The surface this binder covers is mostly helical, with loops at its edges, and it sets exposed isoleucine, alanine and methionine among acidic side chains. It belongs to a phosphopantetheine-binding protein from Actinomycetes, and the binder is a nanobody. Every structure and binding outcome described here is computed rather than measured.

Target sequence: MTAFEAVRSSLLEVVPEVDPAQVVPGRALAELGCTSIDRAEIVMLAMERLGLDVPVAEFGGLDDIDAIVGLLARHG

Starting nanobody: EVQLVESGGGLVQPGGSLTLSCAASGFTFSKYPMAWYRQAPGKKRELVAGINRSGNSIYDDSVKGRFTISRDNAKNSVYLQMNSLRAEDTAVYYCARVPYFSRPSPDDVWGQGTLVTVSS

Numbering runs sequentially along each chain and follows no antibody scheme. At the start, the binder's framework residue L47 rests on target I37. In the binder's CDR2 loop, N52 and I58 meet target M44, N56 touches target V56, and R53 forms a salt bridge with target E48. In CDR3, Y100, F101 and S102 gather around target E41, while R103 reaches the backbone of target E13 and V14.

With R53→L, Y100→V and F101→Y, the first candidate is predicted to grip the target far worse than the starting design. Leucine cannot keep the salt bridge to target E48, valine offers less surface than the ring that lay on target E13, E41 and L45, and tyrosine adds a hydroxyl to the ring beside target M44. No reliable pose emerges, so these explanations are inferences from the old contacts. The starting design stays.

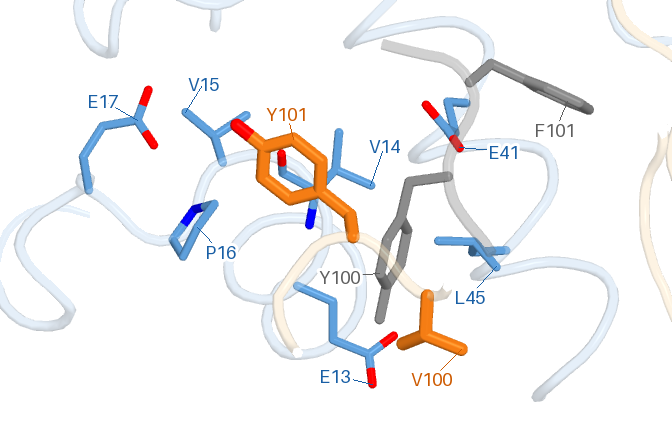
F101→Y and Y100→V are overlaid on the earlier pose near target E13, E41 and L45, with old side chains gray, new ones orange and target residues blue. Only one of the repeated predictions is pictured each time, with dashes for its possible hydrogen bonds; the text follows the consensus of the predictions, so the two can differ.

I58→L, F101→K and S102→L yield a binder expected to hold the target far less firmly than the starting design, and its placement is uncertain. Binder S102 normally hydrogen-bonds to target D38 and E41, and a leucine side chain cannot. Lysine also removes the aromatic face against target M44. Either loss could matter, and the effect of I58→L cannot be separated from them.

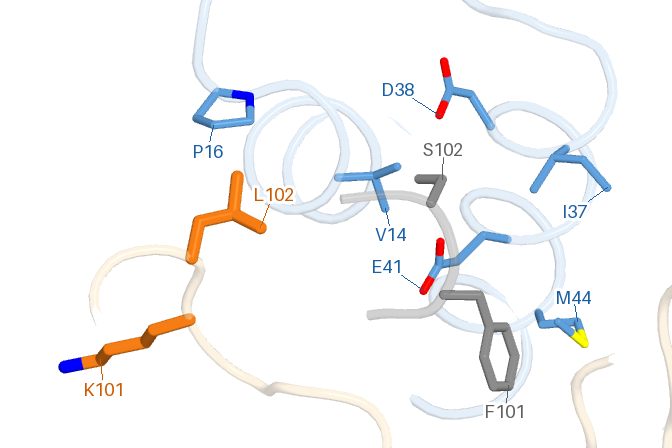
S102→L and F101→K are superimposed on the earlier pose beside target I37, D38, E41 and M44.

In a word, the prediction for P33→N, S54→R and I58→L is better. Binder L58 lies against target A40, E41 and M44, where isoleucine covered I37, A40 and M44. Binder R54 reaches target E48, whereas serine had no steady partner, and position 33 has none before or after. Binder N56 loses its contact with target V56. The shifted hydrophobic fit or arginine's longer reach may explain the gain, though neither is isolated. All three mutations carry forward into the best design so far.

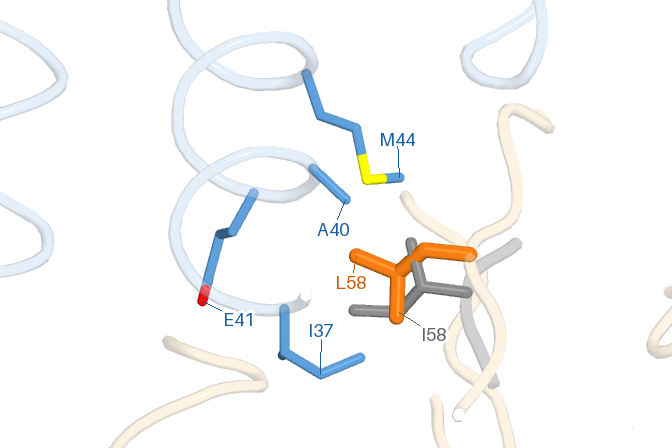
I58→L is shown with target I37, A40, E41 and M44.

With N52→Y and L58→M, the modelled grip is far worse than that of the best design so far. In that design, binder N52 touches target M44 and hydrogen-bonds to target E48. Tyrosine may be too bulky for this spot, and flexible methionine may fit the neighbouring patch less neatly than leucine. There is no dependable pose to check either idea against.

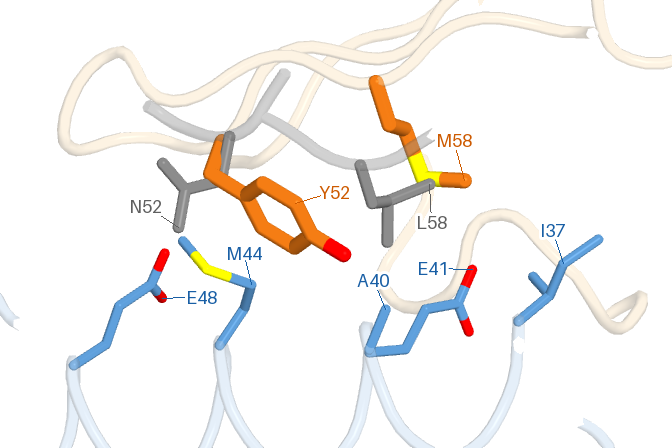
N52→Y and L58→M appear beside target A40, E41, M44 and E48.

N56→G, F101→H and S102→N give a candidate predicted to grip far less firmly, with no settled position on the target. Binder N56 hydrogen-bonds to target D53 in the best design so far, and glycine has no side chain to offer there. Histidine puts a more polar ring by target M44, while asparagine may be too large to reproduce serine's bonds to target D38 and E41.

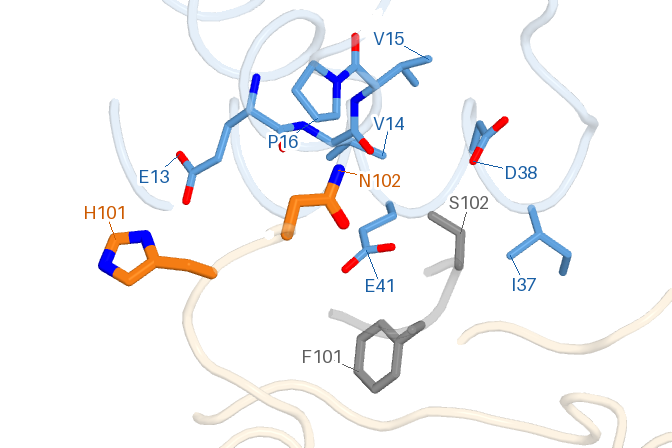
S102→N and F101→H are laid over the earlier pose near target I37, D38 and E41.

The computed verdict on N56→K and R103→N is far worse. Lysine might seem a natural partner for target D53, but opposite charges also need a suitable geometry. Binder R103 hydrogen-bonds to the backbone of target E13 and V14 and leans on P16, a span that asparagine is probably too short to cover. The new contacts cannot be determined, so either mutation may be responsible.

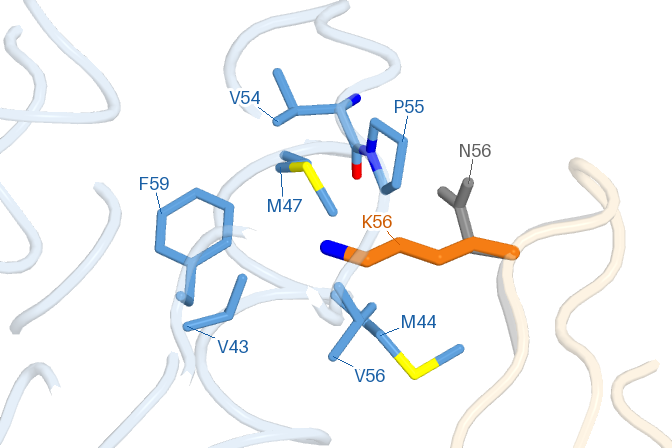
N56→K is placed on the earlier pose among target M44, M47, V54 and V56.

With L58→Y, Y100→D and F101→L, this binder is expected to grip far worse, and no trustworthy pose is found. In the best design so far, binder Y100 hydrogen-bonds to target E13 and lies against both E13 and E41. Aspartate would bring a negative charge close to those glutamates, making repulsion plausible. The candidate also loses the ring at 101 and may crowd target A40 with tyrosine at 58.

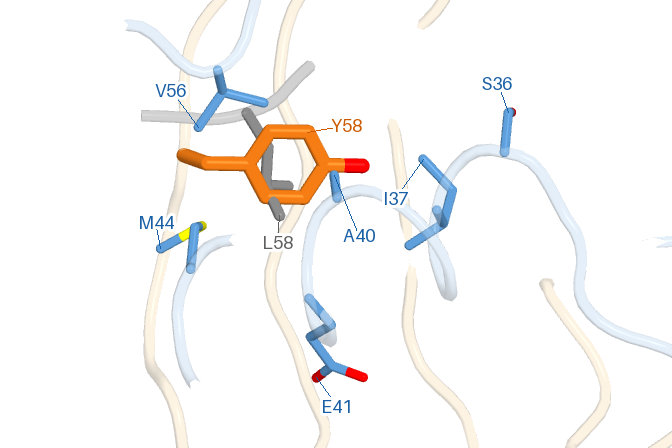
L58→Y is drawn with target I37, A40, E41 and M44.

R53→H, R54→K and Y100→N yield a binder predicted to grip less firmly than the best design so far. Binder H53 touches and hydrogen-bonds to target E48 in place of the salt bridge, and K54 only grazes that glutamate. Binder N100 hardly reaches target E13 and E41. Elsewhere, binder R103 gains a salt bridge with target E17 but loses its bond to the E13 backbone, and binder S102 stops packing against target D38. The new charge pair apparently does not offset the thinner contacts.

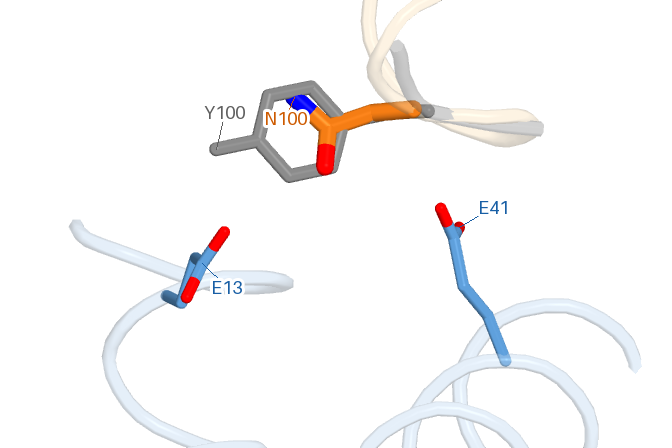
Y100→N is shown next to target E13 and E41.

Summed up briefly, N56→G, S57→T and R103→S are far worse in the prediction, which leaves the binder's position unresolved. Binder S57 only brushes target M44 and V56, so the more evident losses are the side chains that reach target D53 and the backbone of target E13 and V14. Positions 56 and 103 again change together, and their contributions cannot be told apart.

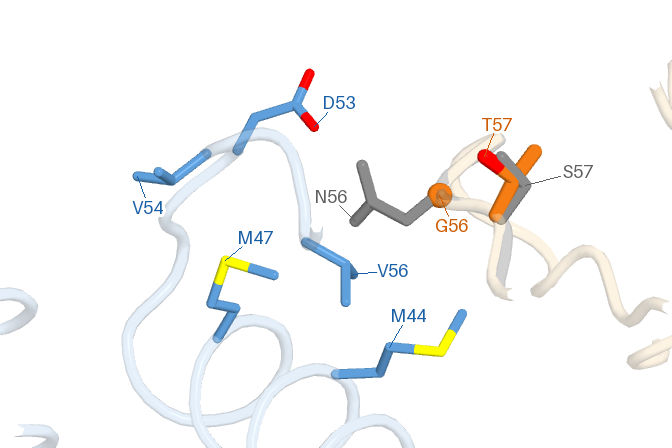
N56→G and S57→T are overlaid on the earlier pose by target M44, D53 and V56.

With N52→P and S102→N, the computed grip is far worse, and the complex has no reliable geometry. Proline removes the amide that bonds to target E48 and may distort CDR2. Asparagine at 102 is polar, like serine, but holds its bonding groups farther from the backbone. The space beside target D38 and E41 may require small size as well as polarity.

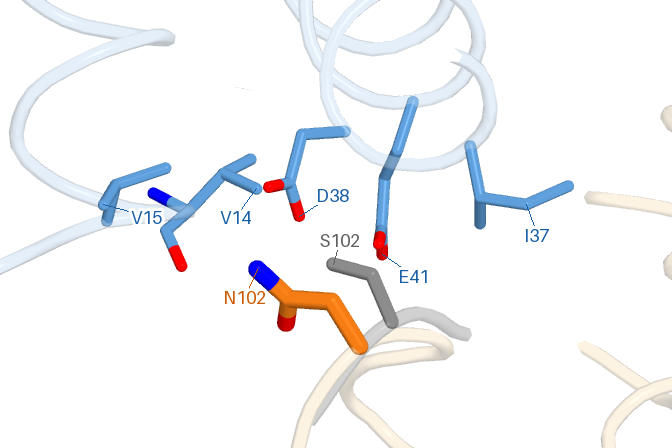
S102→N is superimposed on the earlier pose near target I37, D38 and E41.

S57→T and L58→I produce a candidate modelled to hold the target less firmly than the best design so far. Threonine, like serine, only skims target M44 and V56. Isoleucine returns to target I37 and gives up E41. Because leucine and isoleucine are the same size and differ in where they branch, this suggests that shape matters at 58. That agrees with the earlier gain involving I58→L, although threonine could contribute here. L58 stays.

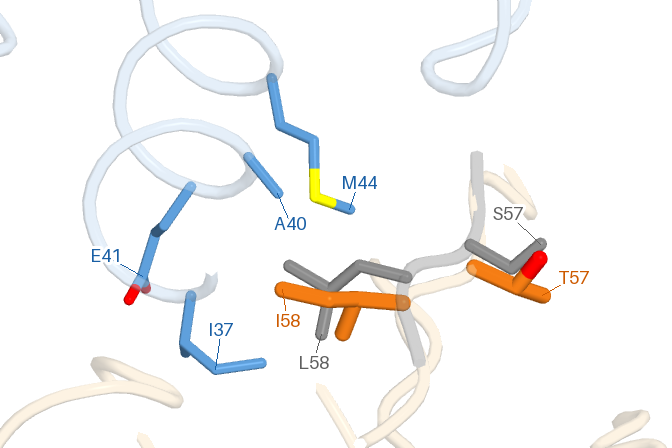
L58→I and S57→T appear with target I37, A40, E41 and M44.

For Y100→R, F101→N and S102→Y, the short answer is a far worse predicted grip. Arginine could in principle complement target E13 and E41, but this candidate also removes the rings at 100 and 101 and puts a bulky one where serine sits against target I37 and D38. Lost packing and crowding are reasonable guesses, with no credible pose to confirm them.

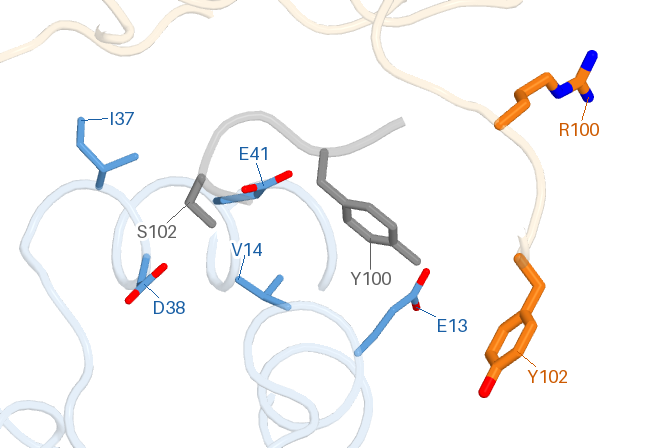
S102→Y and Y100→R are laid over the earlier pose beside target E13, I37, D38 and E41.

With R53→G, F101→T and R103→P, this binder is predicted to grip far worse and cannot be placed with confidence. Glycine gives up the charge that pairs with target E48, and threonine offers target M44 less surface than phenylalanine. Proline cannot donate hydrogen bonds to the backbone of target E13 and V14, and it may also bend CDR3.

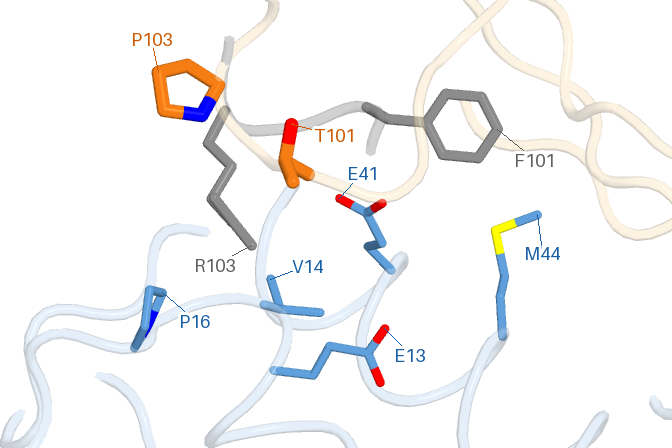
R103→P and F101→T are set on the earlier pose near target E13, V14, P16, E41 and M44.

R54→N and N56→Q yield a binder expected to grip more firmly than the best design so far. Binder Q56 keeps the hydrogen bond to target D53, while N54 retains only a faint touch on target E48. Glutamine's extra methylene may let the amide bond more comfortably, but the contacts do not clearly explain the gain. Both mutations carry forward.

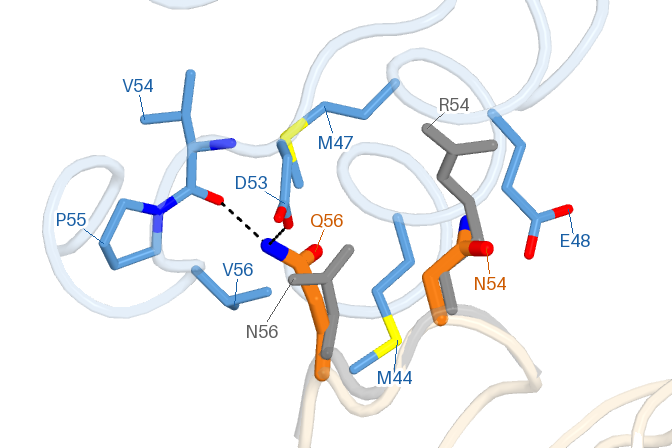
N56→Q and R54→N are shown with target M47, E48, D53 and V56.

In one word, the modelled outcome of N54→R, Y100→S and D107→L is worse. Binder R54 regains target E48 and bonds to the backbone of target L52, while position 107 has no steady contact in either form. Binder S100 hydrogen-bonds to target E41 but lacks tyrosine's packing and its bond to target E13. As in the candidate containing Y100→N, binder R103 trades the target E13 backbone for a salt bridge with E17. This recurrence suggests that Y100 helps position R103. None of these mutations is kept.

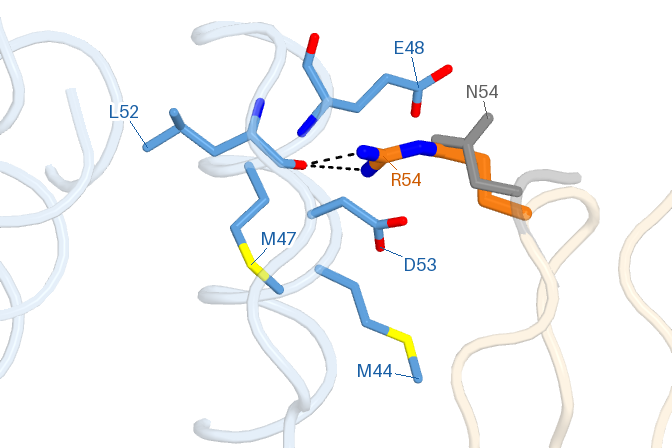
N54→R is drawn beside target E48, L52 and D53.

With R53→T, N54→R and P99→V, the candidate is predicted to grip better than the best design so far. Binder T53 has no steady contact, so the salt bridge to target E48 disappears. Binder R54 hydrogen-bonds to the backbone of target L52, in a loop, and V99 grazes target E41 just as proline does. The salt bridge is evidently dispensable in this setting. Arginine's reach to the target backbone may compensate, though no mutation is tested alone. All three carry forward.

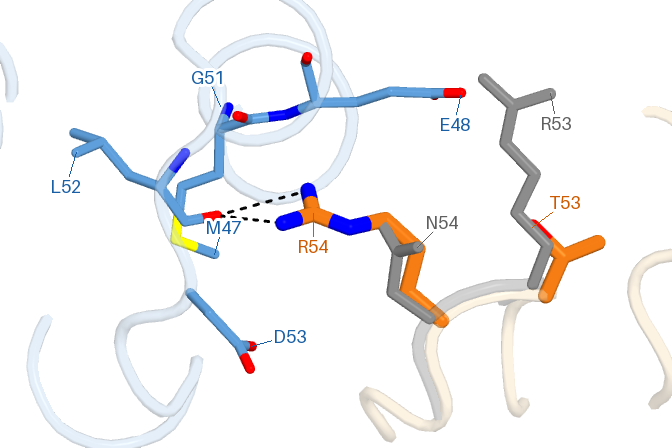
N54→R and R53→T appear near target E48, G51, L52 and D53.

N33→L, T53→S and G55→S give a binder computed to grip about as firmly as the best design so far. Binder L33 picks up a glancing contact with target E41, and positions 53 and 55 have no lasting partner before or after. These side chains seem peripheral enough to tolerate the changes, which are not adopted.

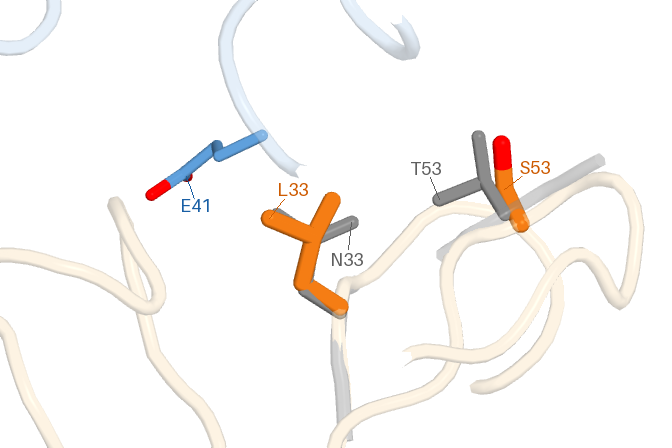
N33→L and T53→S are shown with target E41.

The best design overall comes from the candidate with R53→T, N54→R and P99→V. It differs from the start by P33→N, R53→T, S54→R, N56→Q, I58→L and P99→V. It is predicted to bind far better than the starting nanobody, and its interface is modelled with confidence.

Final nanobody: EVQLVESGGGLVQPGGSLTLSCAASGFTFSKYNMAWYRQAPGKKRELVAGINTRGQSLYDDSVKGRFTISRDNAKNSVYLQMNSLRAEDTAVYYCARVVYFSRPSPDDVWGQGTLVTVSS

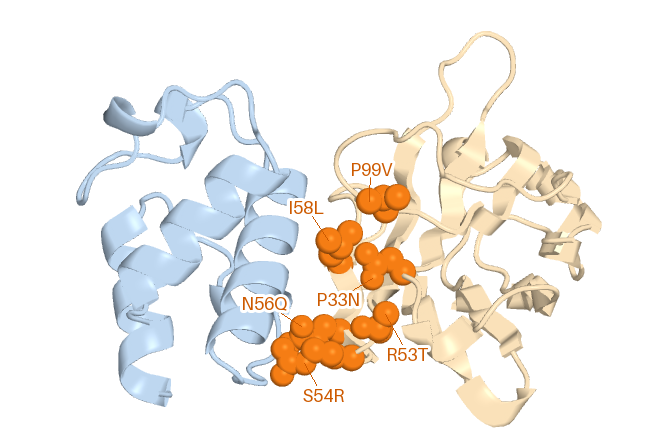
The whole final complex is shown with the target pale blue, the binder pale orange and side chains that differ from the start as orange spheres.

Against this target, the predictions favor keeping the CDR3 contact segment intact. That means tyrosine's ring and hydroxyl at binder 100 for target E13 and E41, a nonpolar ring at 101 for target E41 and M44, a small hydroxyl side chain at 102 for target D38 and E41, and arginine's long reach at 103 for the backbone of target E13 and V14. Every candidate that alters this segment fares worse, though always with several mutations at once.

Around that core, the predictions favor binder L47 against target I37, compact N52 against target M44, and leucine at 58 across target A40, E41 and M44. Long polar side chains appear to suit the target's loop, with binder Q56 bonding to target D53 and binder R54 to the backbone of target L52, although the evidence for R54 is mixed. Binder positions 33, 53 and 55 seem to allow more freedom. The changes to avoid are shrinking Y100 or R103, replacing F101, adding bulk at 52 or 102, and, probably, bringing negative charge near the target's glutamates.